Reshaping a nanobody against a winged helix-turn-helix regulator

The binder covers a helix face and the neighboring loop on its target, a winged helix-turn-helix transcriptional regulator from Micromonosporaceae. All structures and outcomes here come from computation, with nothing measured.

Target sequence: MSNVIKSVVNIIKLRWSVDILRALAKEPLRYTDLQLVITVSTGRTVYNRSFTEALRRLEDGRLIEHHIGPEGTAFYGLTQVGAELISLLDGLERWGARHPALC

Starting nanobody: QVQLQESGGGLVQAGGSLRLSCAASGNLSNVLFFGWYRQAPGKERELVAGIISGGGEIYADSVKGRFTISRDNAKNTVYLQMNSLKPEDTAVYYCAVLMRNQDDDNDMYLYWGQGTQVTVSS

In silico complex, binder last:
Amino acid sequence: MSNVIKSVVNIIKLRWSVDILRALAKEPLRYTDLQLVITVSTGRTVYNRSFTEALRRLEDGRLIEHHIGPEGTAFYGLTQVGAELISLLDGLERWGARHPALC
Amino acid sequence: QVQLQESGGGLVQAGGSLRLSCAASGNLSNVLFFGWYRQAPGKERELVAGIISGGGEIYADSVKGRFTISRDNAKNTVYLQMNSLKPEDTAVYYCAVLMRNQDDDNDMYLYWGQGTQVTVSS
């Protein structure tokens, strides 16, 4: 019996995974633009190795995907499943706000 | 390899103004972001304002309309003009530069100044 919660946790526990999903919820972004946005917003150095691993895991889990945009430029974007997941995570944040001791 | 020197902090009454300066020196090729973060006691460091490569300006929502970022490229210096200061703006303000490293991974690295205290009394 597979456990979908365990599968989701194994993906999003990787450093940057939630940050990537949140950034892409706003718009599709190229690799370097996504890295820049996350670095600036968090104020934390985003090393290529961990960032690329998080992207690969999210793509393997079909939460994000590549698109070919105007002029043939490749972008990352959320899949429908990824967009639904970030909405559920937003709900979890609201629940946590009502229970500050958990934070 | 990169050194950042902040100045301009201090004590000011609510409603007042301060101007922070940050001079950068060293190897400044490939600057991706140059700007300011702040950290209040018991809180996490947060973005305040900065300039990204290409000239775009970024502001935290809490400071929009009150703070202005600017730079002098000849001096490798950014300025943060802080107007209409509030007690909640009290924090240590850190200058930061984001650069692409020349290592094999081409990583982005943040470099930090020592911080300058801004205290806004009511």
């Amino acid at each position: 019996m597979s456990n979908v919660i365990k599968s989701v946790v194994n993906i999003i526990k990787l450093r940057w995974s939630v940050d990537i999903l949140r950034a892409l919820a706003k718009e599709p972004l190229r690799y370097t633009d996504l890295q820049l946005v996350i670095t600036v917003s968090t104020g934390r150095t985003v090393y290529n190795r961990s960032f690329t691993e998080a992207l690969r895991r999210l793509e393997d889990g079909r939460l994000i995907e590549h698109h070919i945009g105007p002029e043939g430029t490749a972008f990352y974007g959320l899949t429908q499943v990824g967009a639904e997941l970030i909405s559920l995570l937003d709900g979890l944040e609201r629940w946590g706000a009502r229970h500050p001791a958990l934070c | 390899q990169v050194q950042l020197q902040e100045s301009g902090g201090g004590l000011v009454q609510a409603g007042g103004s301060l101007r922070l300066s940050c001079a950068a020196s060293g190897n400044l090729s490939n600057v991706l972001f140059f700007g300011w973060y702040r950290q209040a006691p018991g809180k996490e460091r947060e973005l305040v304002a900065g300039i990204i490569s290409g000239g775009g300006e970024i502001y935290a929502d809490s400071v929009k309309g009150r703070f202005t970022i600017s730079r002098d490229n000849a001096k490798n210096t950014v300025y943060l003009q802080m107007n209409s200061l509030k007690p909640e703006d009290t924090a240590v303000y850190y200058c930061a530069v984001l650069m692409r490293n020349q290592d094999d991974d081409n990583d982005m690295y943040l470099y930090w100044g020592q911080g300058t205290q801004v205290t806004v009394s009511s």

Numbering runs sequentially along each chain, not by an antibody scheme. Each round makes substitutions in the incumbent, the best binder so far, and is judged against it.

1. Could aspartate 105 to glutamate, asparagine 106 to leucine, aspartate 107 to threonine and tyrosine 109 to proline boost predicted affinity? Prediction: No, they likely reduce it. In the binder's CDR3 loop, positions 105 and 107 lose their hydrogen bonds to target Asn48, a plausible cause. Leu106 keeps its backbone bond.

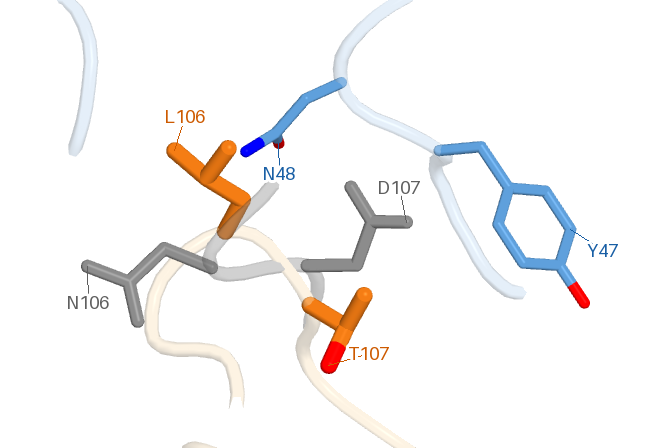
Asparagine 106 to leucine and aspartate 107 to threonine near target Tyr47 and Asn48, with old side chains gray, new ones orange and target residues blue. Each close-up shows one of several predicted models, with close polar atoms joined by dashes; the text goes by what most predictions agree on, which may be fewer bonds.

2. Do leucine 98 to lysine and aspartate 107 to phenylalanine compromise modelled binding? Prediction: Yes, severely. No reliable pose emerges. CDR3's Leu98 rests against target Thr39, where a charge may be poorly tolerated, and phenylalanine cannot reproduce aspartate's side-chain hydrogen bonding.

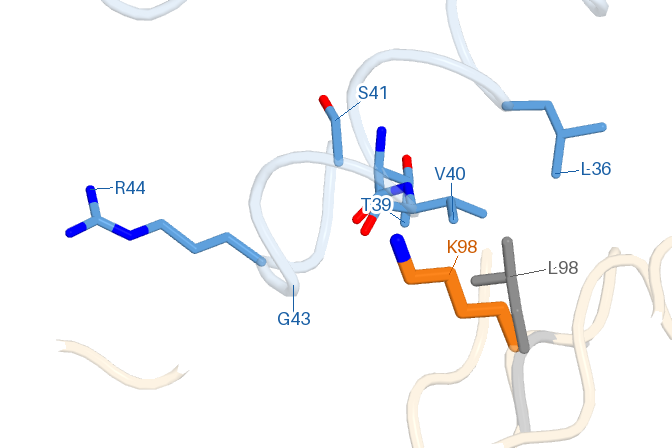
Leucine 98 to lysine, overlaid on the earlier pose, near target Leu36, Thr39 and Val40.

3. Were the binder to carry leucine 32 to arginine, aspartate 105 to asparagine, aspartate 107 to leucine and methionine 108 to serine, how would it fare? Prediction: Likely worse. Arg32 in CDR1 meets target Leu36 and Leu107 meets target Tyr47. However, positions 105 and 107 stop bonding to target Asn48, and little Ser108 loses methionine's packing on target Gln35 and Leu36.

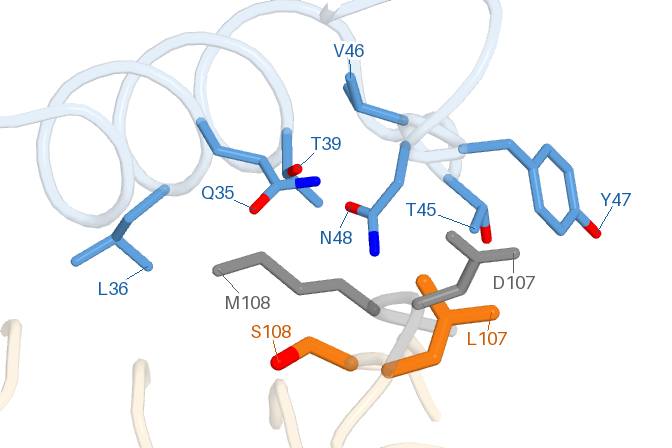
Aspartate 107 to leucine and methionine 108 to serine near target Gln35, Leu36, Tyr47 and Asn48.

4. Could aspartate 103 to alanine and asparagine 106 to glycine raise predicted affinity? Prediction: Yes, they likely do, and both carry forward. The contacts offer little explanation: position 103 has no steady partner either way, and Gly106 loses a backbone bond to target Asn48. Glycine may let CDR3 bend more comfortably.

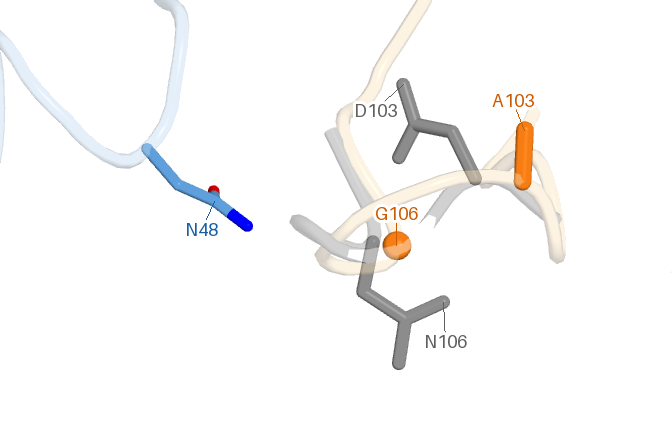
Asparagine 106 to glycine and aspartate 103 to alanine, with target Asn48.

5. Do leucine 98 to aspartate, arginine 100 to tyrosine, aspartate 107 to glutamine and leucine 110 to histidine compromise modelled binding? Prediction: Yes, badly. The variant has no dependable pose. Both leucines pack on target Thr39, and Leu110 also on target Gly43 and Arg44, so polar replacements may spoil this nonpolar cover.

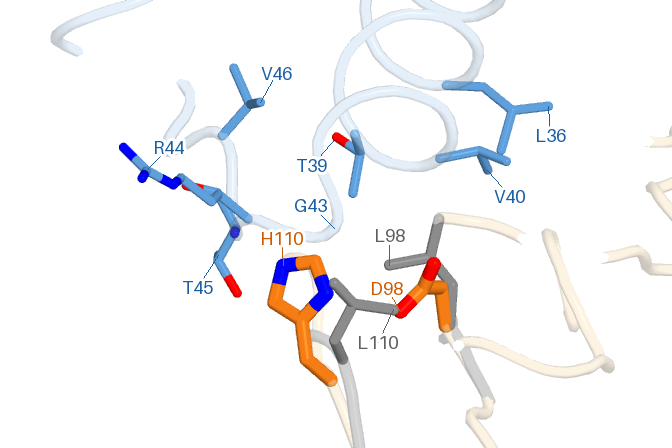
Leucine 110 to histidine and leucine 98 to aspartate, overlaid on the earlier pose, near target Thr39, Gly43 and Arg44.

6. With arginine 100 to leucine and tyrosine 109 to leucine, how would the binder fare? Prediction: Likely on par with the incumbent, which stays. Arg100 only grazes the target to begin with. Packing is lost between position 109 and target Tyr47, and between binder Asp107 and target Asn48, so both contacts seem dispensable.

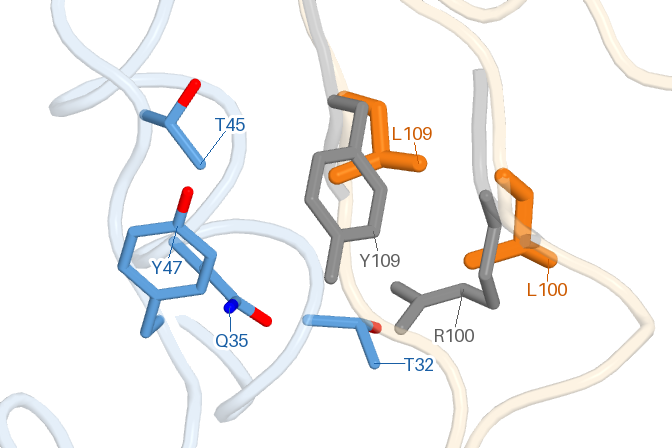
Tyrosine 109 to leucine and arginine 100 to leucine near target Thr32, Gln35, Thr45 and Tyr47.

7. Could aspartate 105 to valine and aspartate 107 to leucine boost predicted affinity? Prediction: No, it likely falls. Both positions lose their hydrogen bonds to target Asn48, suggesting that this polar edge is poorly served by greasy side chains.

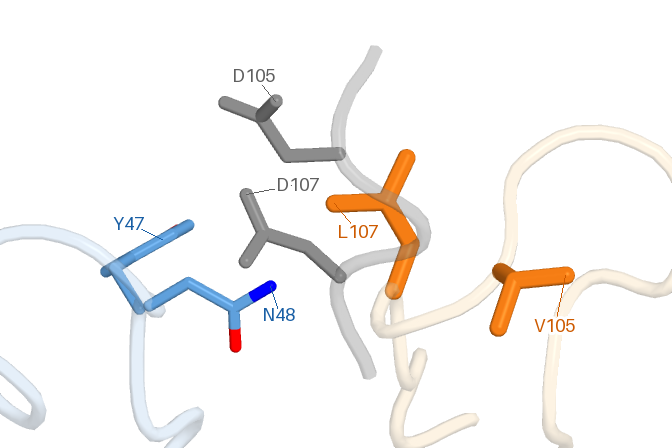
Aspartate 107 to leucine and aspartate 105 to valine near target Tyr47 and Asn48.

8. Do glycine 56 to serine, leucine 98 to valine, aspartate 105 to asparagine and leucine 110 to valine compromise modelled binding? Prediction: No, they strengthen it, and all carry forward. Val98 touches target Leu36 as well as Thr39. Val110 keeps only Arg44 among its packing partners but bonds through its backbone to target Thr45. Binder Gly106 gains a backbone bond to target Gln35, while binder Asp107 retains just its bond to target Asn48's backbone. The shorter valines may let CDR3 settle closer, though neither is tested alone.

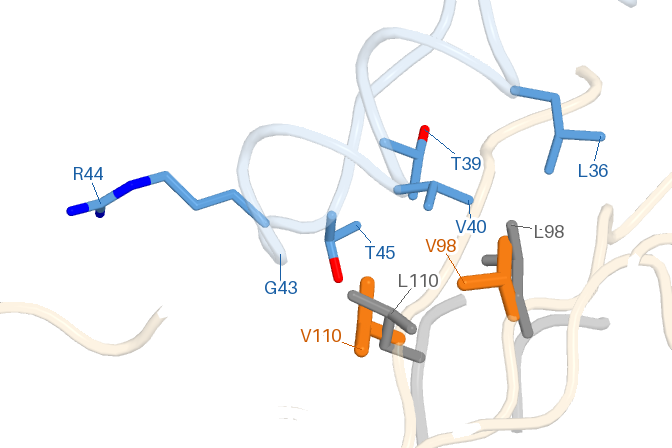
Leucine 110 to valine and leucine 98 to valine near target Leu36, Thr39, Arg44 and Thr45.

9. Were the binder to carry valine 98 to asparagine, arginine 100 to threonine, glycine 106 to aspartate and aspartate 107 to serine, how would it fare? Prediction: Likely far worse. Polar Asn98 loses target Leu36, but positions 106 and 107 keep their contacts, so the size of the drop is largely unexplained.

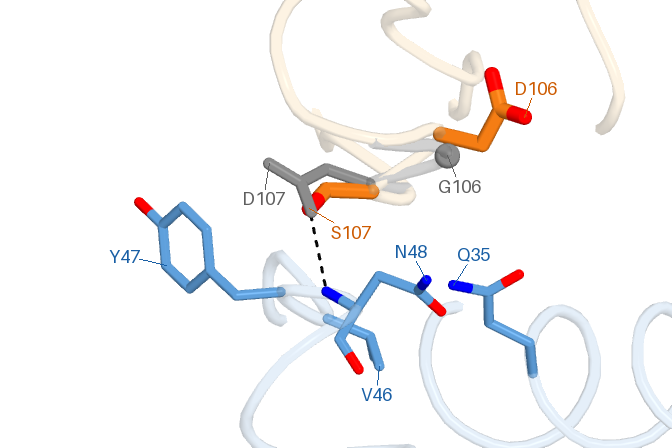
Aspartate 107 to serine and glycine 106 to aspartate near target Gln35, Tyr47 and Asn48.

10. Could leucine 32 to glycine, valine 98 to glycine, glycine 106 to aspartate and tyrosine 109 to arginine raise predicted affinity? Prediction: No, they likely lower it. Lacking side chains, Gly32 and Gly98 leave target Leu36 less covered. That may outweigh binder Arg100's new hydrogen bond to target Gln35.

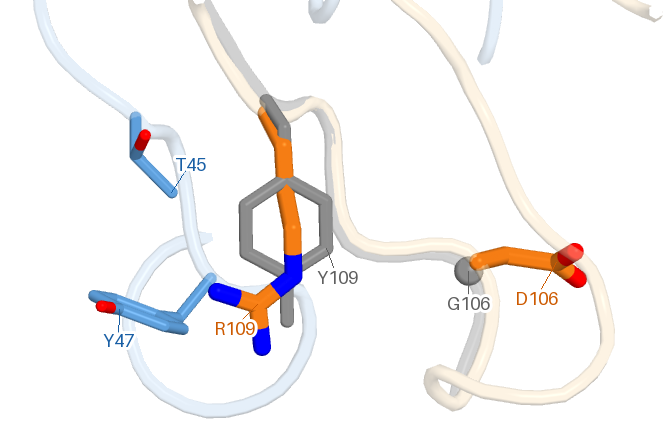
Glycine 106 to aspartate and tyrosine 109 to arginine, with target Thr45 and Tyr47.

11. Do arginine 100 to serine, methionine 108 to arginine, tyrosine 109 to phenylalanine and valine 110 to tyrosine compromise modelled binding? Prediction: Yes, heavily. No trustworthy pose results. Met108 lies against target Gln35, Leu36 and Thr39, its backbone bonded to that of target Val46. A charge there, or extra bulk at 110, could unseat CDR3.

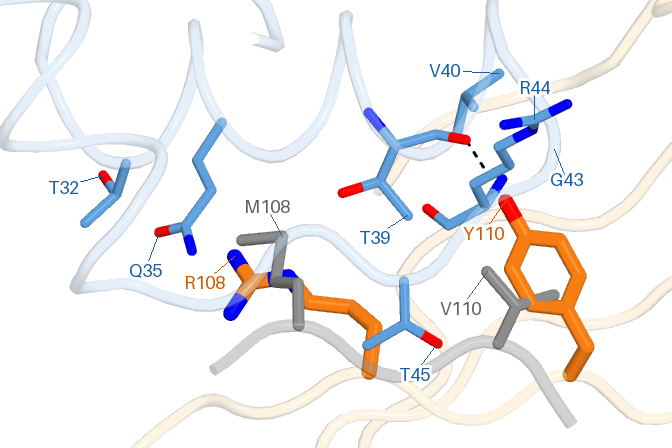
Methionine 108 to arginine and valine 110 to tyrosine near target Gln35, Thr39, Arg44 and Thr45.

12. With leucine 32 to tyrosine and phenylalanine 33 to isoleucine, how would the binder fare? Prediction: Likely worse. Tyr32 shifts from target Leu36 to Thr32, and Ile33 from target Val40 to Leu36. In the binder's framework, Tyr37 loses its hydrogen bond to target Val40's backbone, and Leu47 loses its packing there. A new salt bridge, binder Glu44 to target Lys26, apparently cannot compensate.

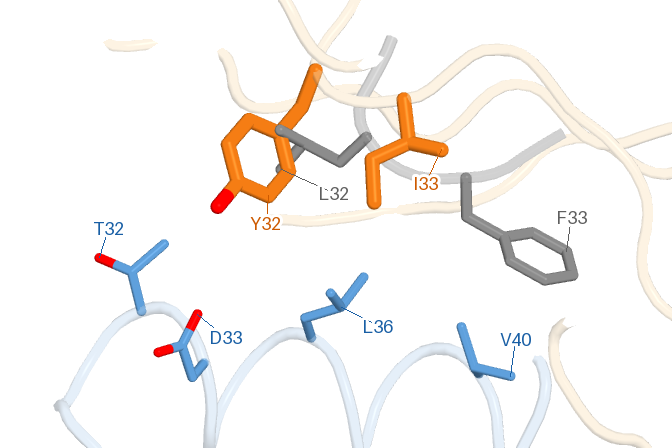
Leucine 32 to tyrosine and phenylalanine 33 to isoleucine near target Thr32, Leu36 and Val40.

13. Could serine 29 to leucine and leucine 32 to glutamate boost predicted affinity? Prediction: No, it likely stays level, and neither is kept. Position 29 makes no lasting contact, and Glu32 still packs on target Leu36, presumably through its carbon stem. Binder Arg100 gains contacts with target Thr32 and Gln35 without evident benefit.

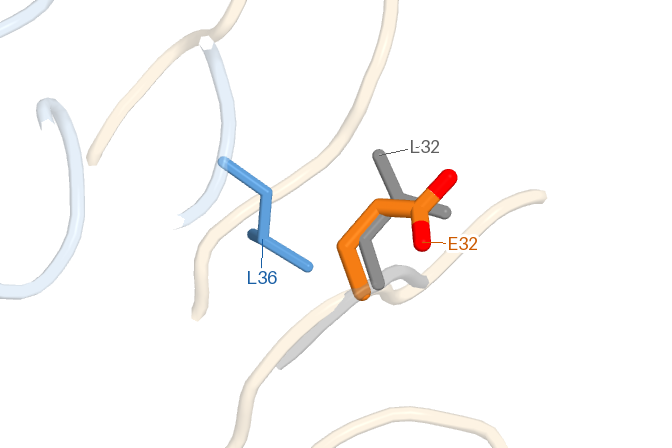
Leucine 32 to glutamate beside target Leu36.

14. Do leucine 32 to proline, phenylalanine 33 to leucine, arginine 100 to lysine and valine 110 to tyrosine compromise modelled binding? Prediction: Yes, greatly. The CDR1 contacts persist, and Tyr110 adds packing and a hydrogen bond to target Thr39's backbone. Yet its bond to target Thr45 disappears, and binder Trp112 leaves target Gly43, perhaps crowded out by the ring.

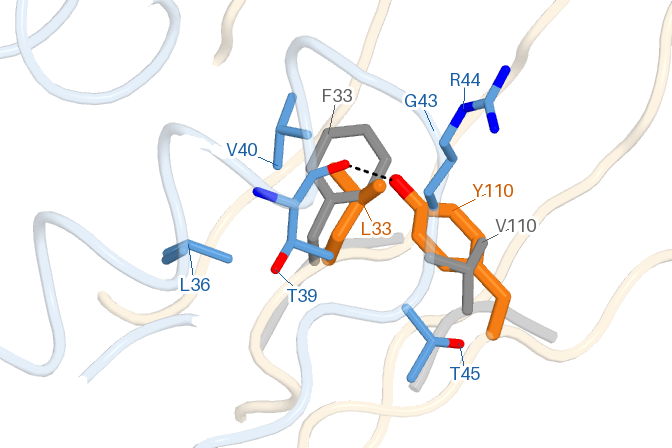
Valine 110 to tyrosine and phenylalanine 33 to leucine near target Thr39, Val40, Gly43 and Thr45.

15. Were the binder to carry arginine 100 to tyrosine, asparagine 105 to threonine, glycine 106 to tyrosine and aspartate 107 to valine, how would it fare? Prediction: Likely much worse. Positions 106 and 107 lose their bonds to target Gln35 and Asn48. Unchanged binder Met108 and Val110 lose theirs to target Val46 and Thr45, suggesting that this whole stretch of CDR3 shifts.

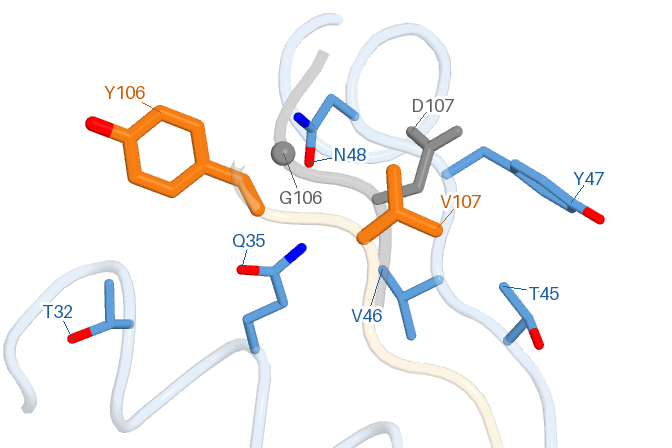
Aspartate 107 to valine and glycine 106 to tyrosine near target Gln35, Val46, Tyr47 and Asn48.

16. Could phenylalanine 33 to proline, valine 98 to serine, glycine 106 to threonine and valine 110 to glutamine raise predicted affinity? Prediction: No, it likely drops sharply. No credible pose is found. Side chains covering target Leu36, Thr39, Val40 and Arg44 become smaller or polar all at once, probably undermining the hydrophobic core.

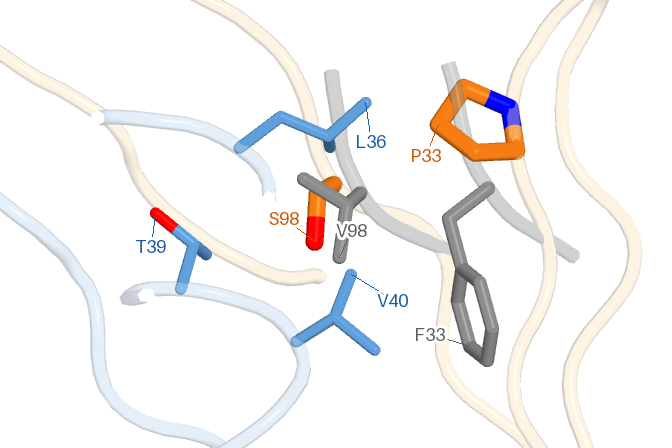
Phenylalanine 33 to proline and valine 98 to serine, overlaid on the earlier pose, near target Leu36, Thr39 and Val40.

17. Do leucine 32 to glutamate, isoleucine 52 to phenylalanine, isoleucine 58 to leucine and tyrosine 109 to leucine compromise modelled binding? Prediction: No, they strengthen it, and all are kept. In CDR2, Ile52 only brushes target Leu36, whereas the larger Phe52 packs on both Leu36 and Val40. Glu32 still meets target Leu36, while Leu58 and Leu109 make only faint contact. Phe52 is the likeliest contributor, though it is never tested alone.

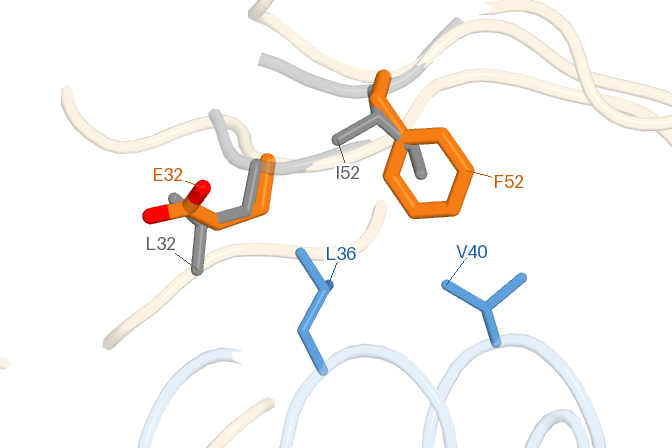
Isoleucine 52 to phenylalanine and leucine 32 to glutamate near target Leu36 and Val40.

The best design combines rounds 4, 8 and 17. It has a confidently modelled interface and is predicted to be far better than the start.

Final sequence: QVQLQESGGGLVQAGGSLRLSCAASGNLSNVEFFGWYRQAPGKERELVAGIFSGGSELYADSVKGRFTISRDNAKNTVYLQMNSLKPEDTAVYYCAVVMRNQADNGDMLVYWGQGTQVTVSS

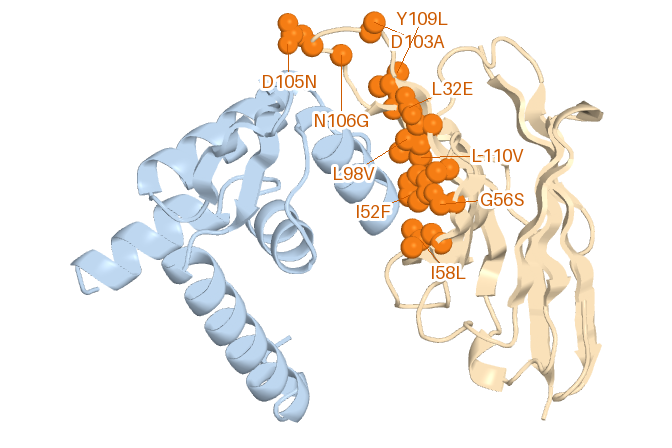
The final complex, with the target pale blue, the binder pale orange and side chains that differ from the start as orange spheres.

What does this target want from a binder? The predictions favor nonpolar cover over target Leu36, Thr39 and Val40, supplied by binder Phe33, Leu47, Phe52, Val98 and Met108. Binder Tyr37 bonds to target Val40's backbone and joins binder Trp112 against target Gly43.

They also favor a CDR3 held by hydrogen bonds that involve backbone atoms: binder Gly106 to target Gln35, Asp107 to Asn48, Met108 to Val46, and compact Val110 to Thr45. Binder position 32 accepts leucine or glutamate, and 109 tyrosine or leucine.

The predictions discourage polar residues or glycine at binder position 98, serine or arginine at 108, bulky or polar residues at 110, and replacing Phe33 or Asp107. Because these substitutions always come in groups, each preference remains an inference.